Biochemist: The target is PBS lyase from Calothrix sp. 336/3: MALSNESDENLSRRAIQSKEDAMEAWQKWLSWGENDKVGAALIDKIASFGLGDPEIIEFLEGRTTSGIPMIRLAASDALTRLAAQGDVLAIAASQRCQKHHRL

The starting binder is this nanobody: QVQLVESGGGLVQAGGSLRLSCAASGATFSRFAMTWFRQAPGKEREFVAAVNSDGSILTYLPSVKGRFTISRDNAKNTVYLQMSSLKPEDTAVYYCGGFVAVRGRGLILKEYWGQGTQVTVSS

Here is the predicted structure of the unmutated complex.
Amino acid sequence: MALSNESDENLSRRAIQSKEDAMEAWQKWLSWGENDKVGAALIDKIASFGLGDPEIIEFLEGRTTSGIPMIRLAASDALTRLAAQGDVLAIAASQRCQKHHRL
Amino acid sequence: QVQLVESGGGLVQAGGSLRLSCAASGATFSRFAMTWFRQAPGKEREFVAAVNSDGSILTYLPSVKGRFTISRDNAKNTVYLQMSSLKPEDTAVYYCGGFVAVRGRGLILKEYWGQGTQVTVSS
Repeated sequence: MALSNESDENLSRRAIQSKEDAMEAWQKWLSWGENDKVGAALIDKIASFGLGDPEIIEFLEGRTTSGIPMIRLAASDALTRLAAQGDVLAIAASQRCQKHHRL
Repeated sequence: QVQLVESGGGLVQAGGSLRLSCAASGATFSRFAMTWFRQAPGKEREFVAAVNSDGSILTYLPSVKGRFTISRDNAKNTVYLQMSSLKPEDTAVYYCGGFVAVRGRGLILKEYWGQGTQVTVSS
């Protein structure tokens, strides 16, 4: 039976409507999440607000060194997608990640 | 087989104008973010301007903002850099760059570059 807390999977599928909601869900997942797929989906959701946002670009680049492979890949993929949309900070961050072979 | 070919460079006096063009072939140009970078002798390549695939987002190096305008024409597979109020410090080889995400092990940012076109601004 589920406890009073939302399941890991529900965190990633909530109607997250803002950068702030997405970051809050990420912090909850960091605190007690166990499903790496949910964490990766939250990375994707945070990135969906990231075009033109230097703070989100910095956040994503920081996640490319996570000890969790699914988080590293999700972050690297997200930076690459933003870079392919022409975000100049994401281009630089994606190039650094590819140079270091973090995938 | 993506090819990018720049044109429109040349010698111009300070205060003058040039329009650079970059024609793309061999790929779906409309999926690319397009950029201009420049490189002066003995310096690292420097970002100048970028435009996303549908033209909705334009980004400029602060020192060229207001003087240079990037634009694209997806029907002609061409990106432009209109340069005005040129200064001697704008002297460089200008490179057209294209960026697209492709699938590999995860997403890979593919980058394509032209051969460059020389812009020389005399004082």

Structural biologist: Every structure and outcome here is a computed prediction, with no binding measurement behind it.

Biochemist: Numbering sequentially along each chain, the first trial puts asparagine in place of the binder's Ile108 and serine in place of Leu109. In the CDR3 loop, Ile108 grazes target Thr80 and Gln98, while Leu109 rests against Thr80, Ala83 and Ala84 and makes a backbone hydrogen bond to Gln98. Tell me whether these mutations affect binding.

Structural biologist: They seem to: predicted binding weakens sharply, with no reliable placement on the target. Losing two hydrophobic side chains may undermine the loop's packing. The starting sequence remains the working design.

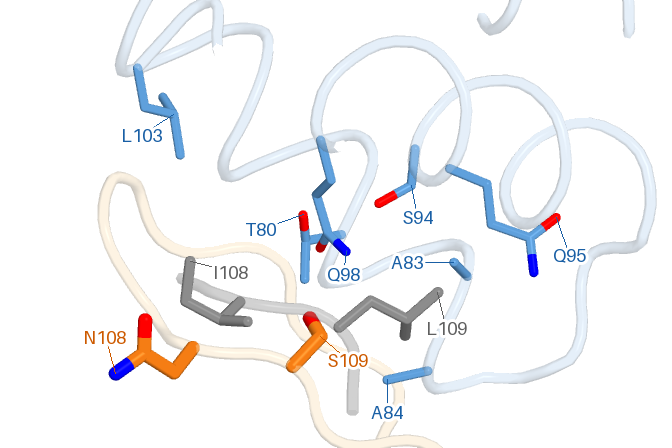
Serine in place of Leu109 and asparagine in place of Ile108, overlaid on the earlier pose, with old side chains gray, new ones orange, and target residues including Thr80, Ala83 and Gln98 blue. These views use one predicted model apiece and draw its polar contacts as dashes; only those that persist from model to model count as bonds in the text.

Biochemist: Suppose someone put proline in place of Ile108, valine in place of Leu109 and aspartate in place of Thr59, a CDR2 residue without lasting target contact. Would that be an upgrade?

Structural biologist: No, a large predicted downgrade, leaving the binding geometry uncertain. Proline may distort the loop, and the shorter valine may not reach the target's alanines.

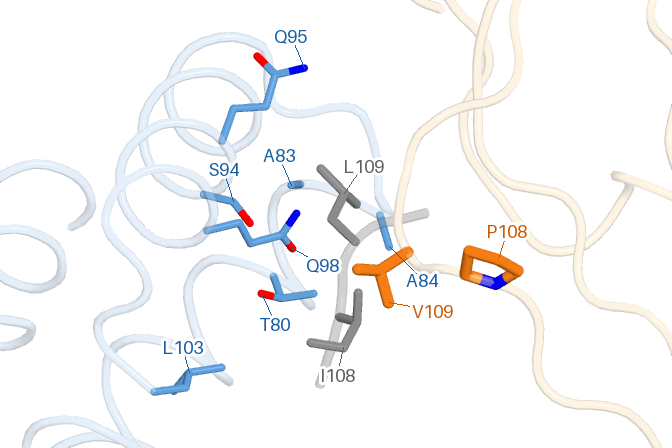
Binder Val109 and Pro108, overlaid on the earlier pose near target Thr80, Ala84 and Gln98.

Biochemist: In CDR3, take tyrosine in place of both Phe99, which contacts target Ile91, and Leu107, which lies against target Asp77, Thr80 and Arg81 with a backbone hydrogen bond to Asp77. Explain briefly how binding changes.

Structural biologist: Predicted binding erodes badly, and no convincing complex emerges. A hydroxyl beside hydrophobic Ile91 could be costly, as could a rigid ring at binder position 107.

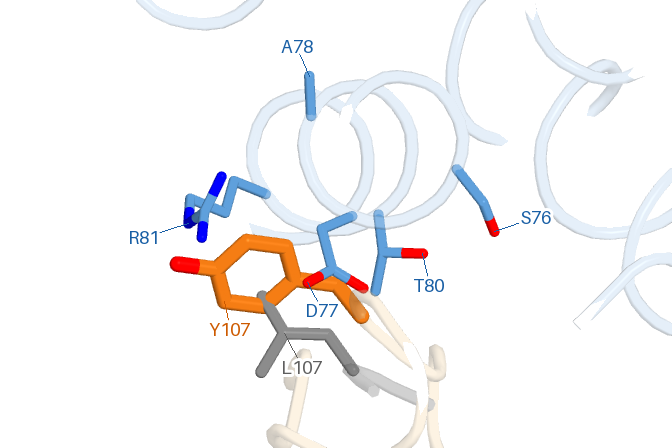
Binder Tyr107, overlaid on the earlier pose near target Asp77, Thr80 and Arg81.

Biochemist: Is binding affected by leucine in place of Ile108, tyrosine in place of Leu109 and valine in place of CDR1's Arg31, which has no regular target partner?

Structural biologist: Apparently: modelled binding is far weaker, with no dependable pose. Tyrosine may be too bulky where leucine meets the target's alanines, though its effect isn't isolated.

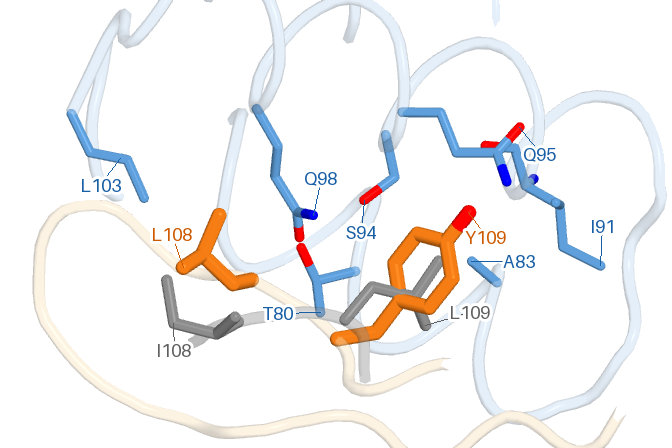
Binder Tyr109 and Leu108, overlaid on the earlier pose near target Thr80, Ala83 and Ile91.

Biochemist: Suppose tyrosine in place of Phe99, beside target Ile91, comes with phenylalanine in place of Leu107, beside target Asp77. An upgrade?

Structural biologist: No, a steep downgrade in the prediction, and the placement is unreliable. Omitting the hydroxyl at 107 doesn't rescue the pair, so either that ring or Tyr99 could be responsible.

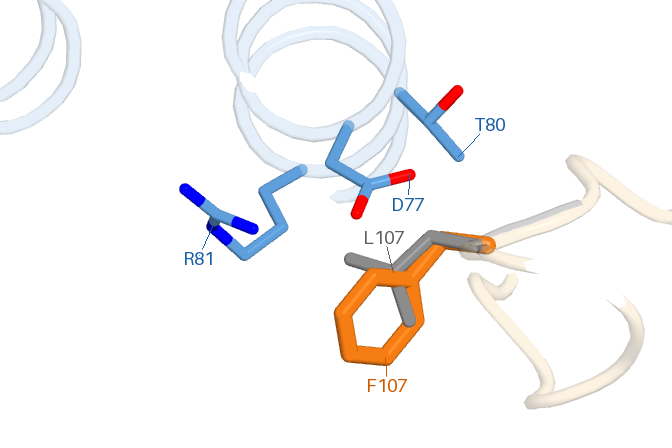
Phenylalanine in place of Leu107, with target Asp77, Thr80 and Arg81.

Biochemist: Explain the effect of serine in place of Val100 and phenylalanine in place of Arg105. These CDR3 residues only brush target Ala84 and Leu103, respectively.

Structural biologist: The pair greatly erodes expected binding, leaving no clear pose. Such light contacts don't explain the loss; perhaps the loop changes shape.

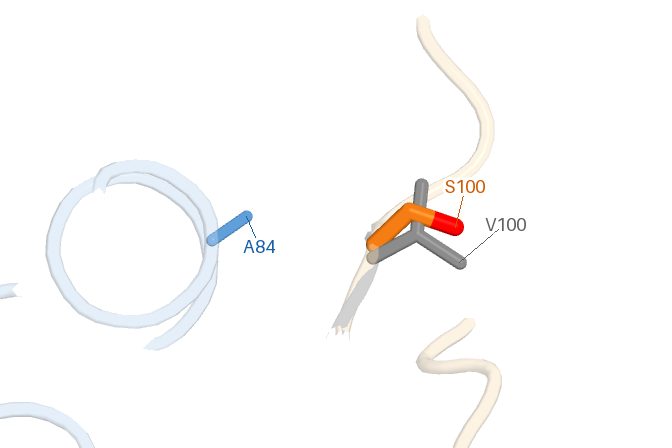
Binder Ser100, overlaid on the earlier pose near target Ala84.

Biochemist: Now take aspartate in place of CDR2's Asn52, which leans on target Gln85, plus tyrosine in place of Phe99 and isoleucine in place of Leu109. Tell me whether binding responds.

Structural biologist: It seems to: computed binding falls steeply, and the arrangement is uncertain. Isoleucine branches closer to the backbone than leucine and may fit poorly, but the added charge and hydroxyl are also suspects.

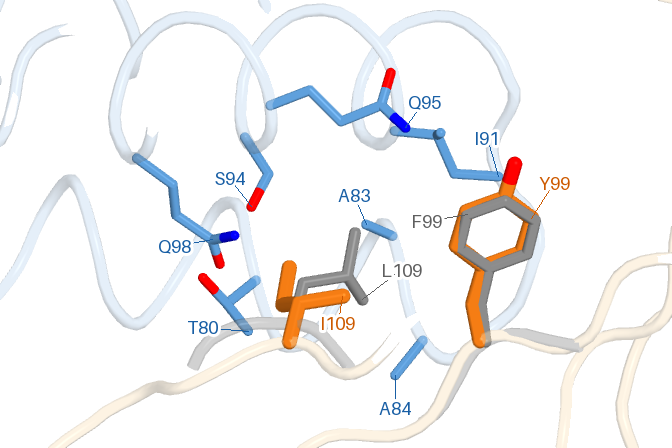
Binder Ile109 and Tyr99, overlaid on the earlier pose near target Ala83, Ala84 and Ile91.

Biochemist: Suppose leucine goes in place of both Ala33, in CDR1, and Asn52, which share target Gln85, with glutamate in place of Leu109. Is that an upgrade?

Structural biologist: No, a major predicted downgrade, without a credible pose. Glutamate would bring charge onto a largely nonpolar patch, and the leucines might crowd Gln85.

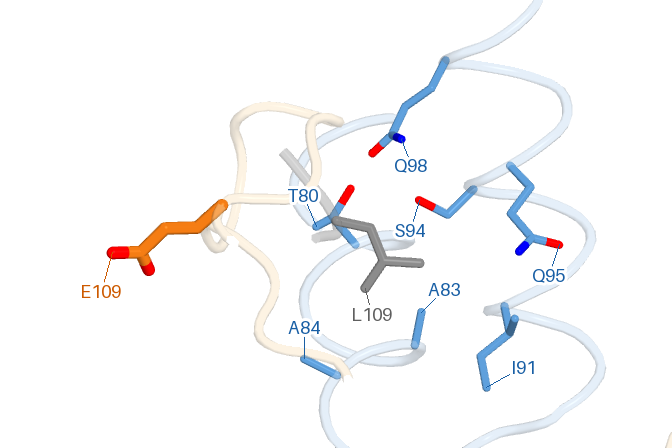
Binder Glu109, overlaid on the earlier pose near target Ala83, Ala84 and Ile91.

Biochemist: Explain what happens with tryptophan in place of Phe99, lysine in place of Ile108 and methionine in place of Leu109, spanning the contacts from target Ile91 to Thr80.

Structural biologist: They severely erode modelled binding, and no new contacts can be trusted. Flexible methionine may replace leucine poorly, though any of the three could contribute.

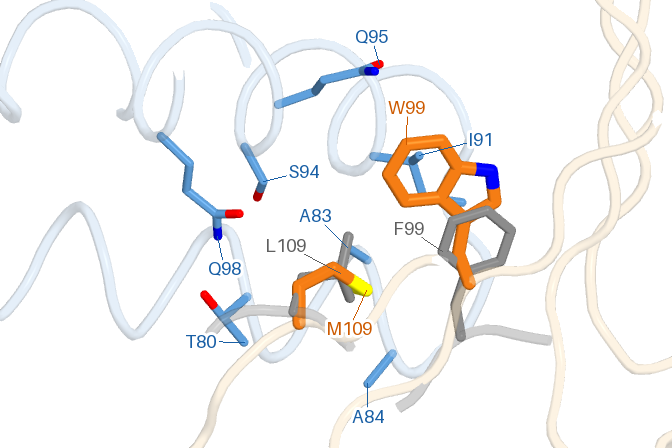
Binder Met109 and Trp99, with target Ala83, Ile91 and Gln95.

Biochemist: Consider leucine in place of CDR2's Ile57, which touches Leu51 in a target loop, with methionine in place of Leu107 and aspartate in place of Leu109. Does binding change?

Structural biologist: It appears to: predicted binding weakens greatly, with no settled pose. Two mutations are conservative, so burying aspartate's charge against the target's alanines is my main suspect.

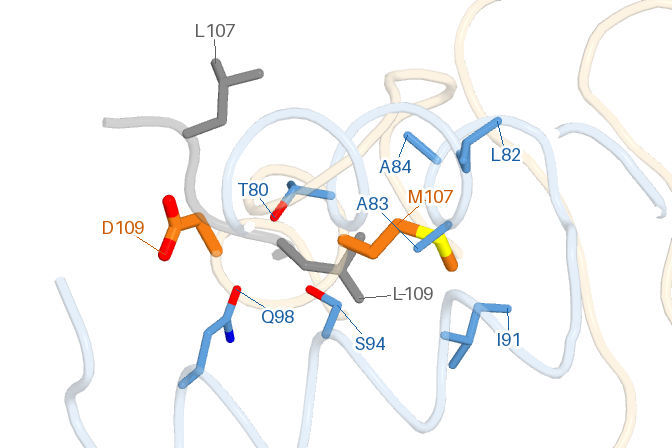
Binder Asp109 and Met107, overlaid on the earlier pose near target Thr80, Ala83 and Ala84.

Biochemist: Suppose we have lysine in place of Ala33 and threonine in place of Asn52, both beside target Gln85, and asparagine in place of Leu107. Would that be an upgrade?

Structural biologist: No, a large computed downgrade, and the complex is poorly defined. Lysine may not fit alanine's space, while asparagine offers less nonpolar surface to the target helix around Thr80.

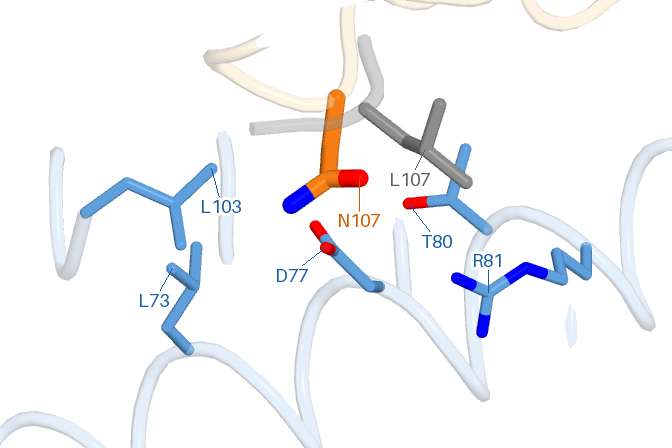
Binder Asn107, overlaid on the earlier pose near target Asp77, Thr80 and Arg81.

Biochemist: Explain how binding changes with serine in place of Asn52, against target Gln85, and tryptophan in place of Phe99, against target Ile91.

Structural biologist: The pair boosts predicted binding and becomes part of the working design. Trp99 keeps the Ile91 contact and reaches target Gln95, while Ser52 only skims Gln85. The larger ring plausibly adds packing, though serine may contribute too. This suggests the earlier tryptophan variant suffered from its mutations at 108 or 109.

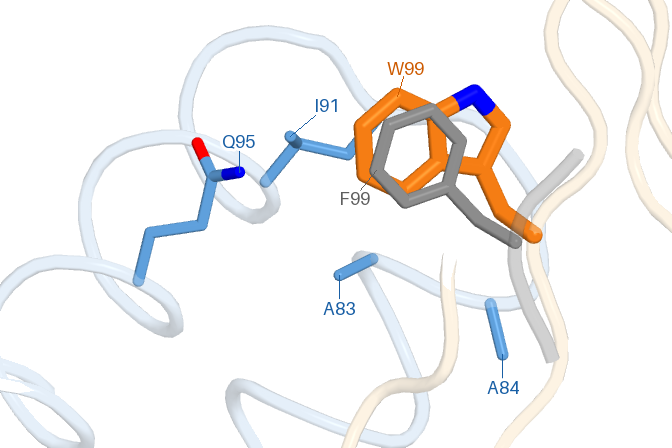
Tryptophan in place of Phe99, with target Ala83, Ala84, Ile91 and Gln95.

Biochemist: From there, take valine in place of CDR2's Ala50, which grazes target Gly86, glutamine in place of Arg105, now without a steady partner, and aspartate in place of Leu107. Tell me whether that matters.

Structural biologist: It seems to: expected binding drops far below the working design's, with no trustworthy placement. Aspartate may be repelled by target Asp77, and valine could crowd Gly86.

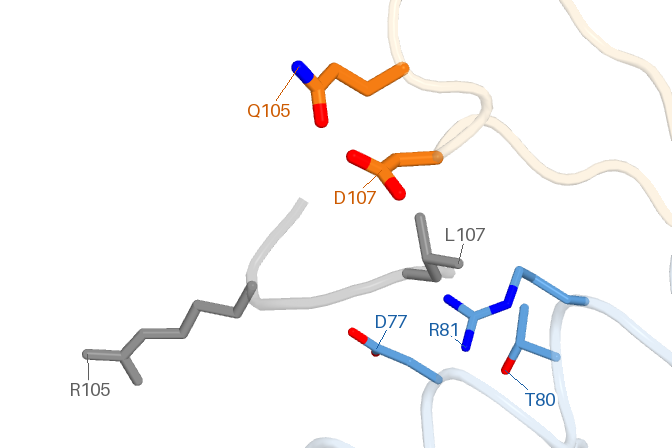
Binder Asp107 and Gln105, overlaid on the earlier pose near target Asp77, Thr80 and Arg81.

Biochemist: Suppose asparagine goes in place of CDR1's Thr35, which brushes target Ile91, and valine in place of Ile57, against target Leu51. An upgrade?

Structural biologist: No, a heavy predicted downgrade, leaving the pose unresolved. Valine may lose its reach to Leu51, and asparagine may suit the nonpolar Ile91 poorly.

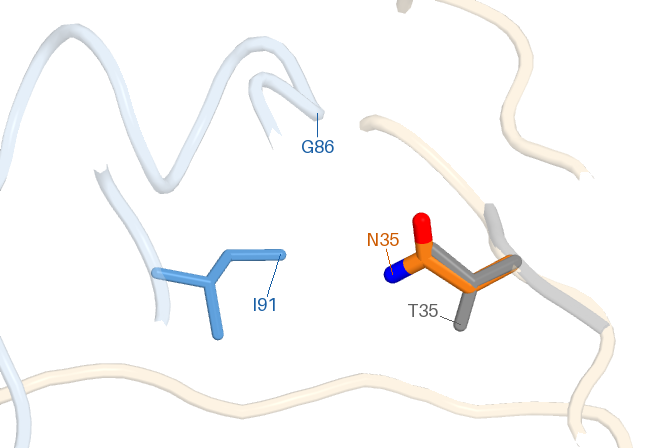
Binder Asn35, overlaid on the earlier pose near target Gly86 and Ile91.

Biochemist: Explain the effect of histidine in place of Ile57 and alanine in place of Leu109, whose side chain now meets target Ala83, Ala84 and Ile91.

Structural biologist: They strongly erode modelled binding, with no reliable complex. Alanine probably leaves a gap, and histidine is a more polar partner for target Leu51.

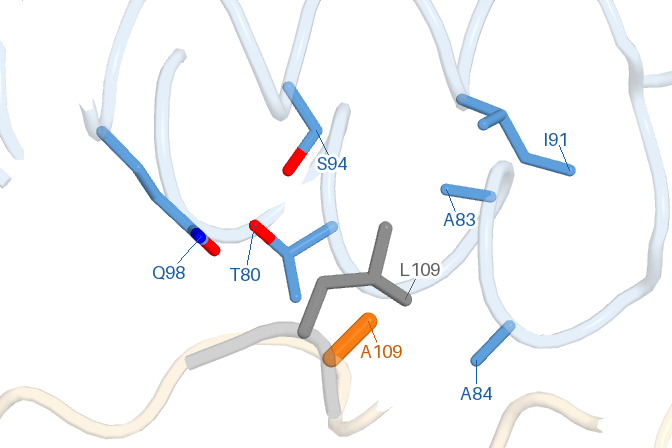
Binder Ala109, overlaid on the earlier pose near target Ala83, Ala84 and Ile91.

Biochemist: Take methionine in place of Phe32, tryptophan in place of Ile57 and glutamate in place of Val100. Phe32, in CDR1, lacks a steady contact, Ile57 meets target Leu51, and Val100 grazes target Ala84. Tell me whether binding is affected.

Structural biologist: It seems so: predicted binding improves greatly, and all three join the working design. Trp57 spreads across target Leu51, Gly52, Gly86 and Asp87. Met32 and Glu100 only brush Ala84, while binder Ala33 gains a backbone-to-backbone hydrogen bond with it. Glycines leave backbone exposed for a broad ring to cover, so tryptophan is the likeliest contributor, although no variant isolates it.

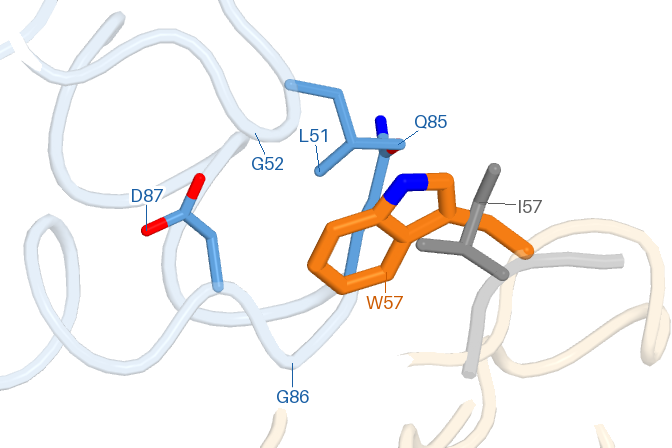
Tryptophan in place of Ile57, with target Leu51, Gly52, Gly86 and Asp87.

Biochemist: Suppose someone put asparagine in place of that Trp57, tyrosine in place of the unengaged Arg105 and histidine in place of Leu107, still against target Asp77, Thr80 and Arg81. An upgrade?

Structural biologist: No, a large predicted downgrade. Asn57 retains only target Leu51, and Tyr105 finds no steady partner. His107 adds hydrogen bonds with Asp77 and Thr80 but loses Arg81. Binder Ala33 and Trp99 gain packing against target Ala84 and Gln95, respectively, yet the lost coverage apparently outweighs these gains.

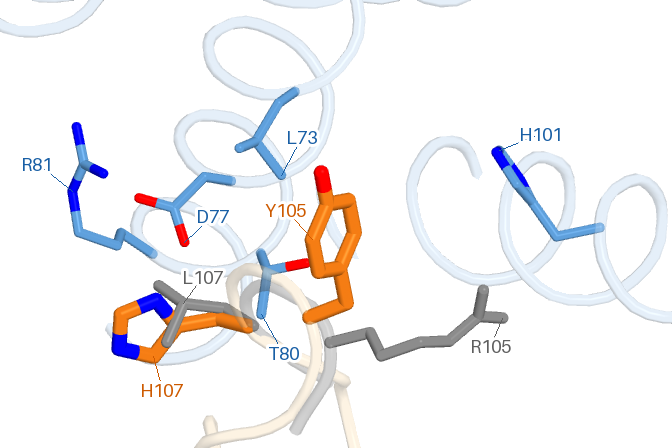
Binder His107 and Tyr105, with target Leu73, Asp77, Thr80 and Arg81.

Biochemist: Explain how binding changes with aspartate in place of Ser52, now resting on target Gln85, tyrosine in place of the loop-spanning Trp57 and phenylalanine in place of Leu107.

Structural biologist: Computed binding erodes sharply, so the working design stands. Asp52 keeps Gln85, but Tyr57 loses target Gly86 and Asp87, Phe107 loses Arg81, and binder Leu109 loses Ile91. Tyrosine may be too small to bridge both target loops.

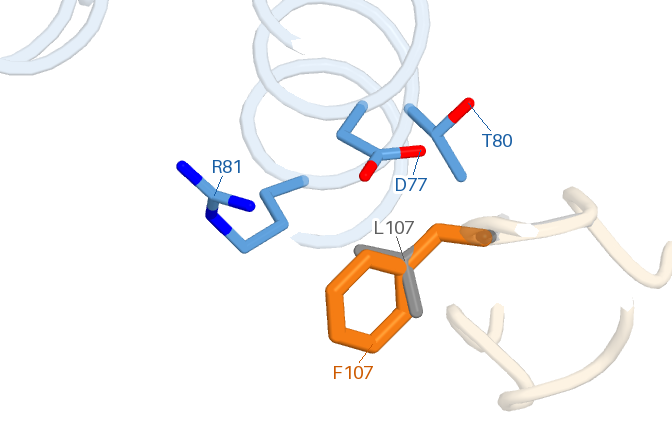
Phenylalanine in place of Leu107, with target Asp77, Thr80 and Arg81.

Biochemist: Which design comes out best overall?

Structural biologist: The one carrying Met32, Ser52, Trp57, Trp99 and Glu100. It has a confidently modelled interface and is predicted to bind far better than the start: QVQLVESGGGLVQAGGSLRLSCAASGATFSRMAMTWFRQAPGKEREFVAAVSSDGSWLTYLPSVKGRFTISRDNAKNTVYLQMSSLKPEDTAVYYCGGWEAVRGRGLILKEYWGQGTQVTVSS

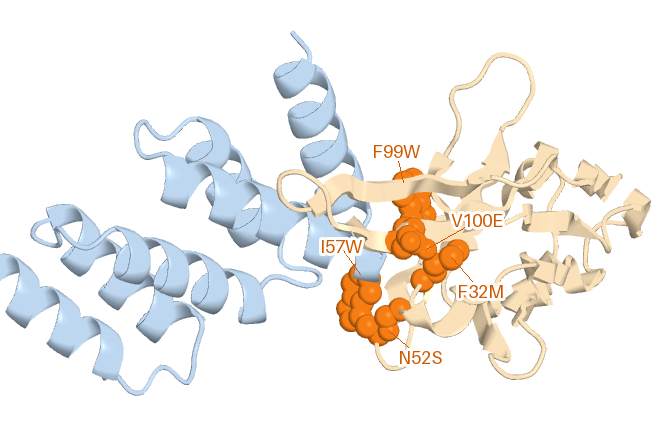
The final complex, with the target pale blue, the binder pale orange and side chains that differ from the start as orange spheres.

Biochemist: What does this target want from a binder?

Structural biologist: The predictions favor fitted hydrophobic packing supported by backbone hydrogen bonds. Binder Trp57 bridges the target loops at Leu51 and Gly86, Trp99 covers Ile91, and framework Phe37 and Phe47 meet target Val88. Small binder residues fit between them, with Ala33 and Ser52 against Gln85 and Ala50 against Gly86. In CDR3, Leu107 and Leu109 lie along the target helix around Thr80, making backbone hydrogen bonds to Asp77 and Gln98, while Glu111 hydrogen-bonds to target Gln95.

The predictions argue against replacing either leucine, shrinking Trp57, putting tyrosine at 99 or enlarging Ala33 or Ala50. Every variant doing so fares far worse, although each carries other mutations that could share the blame.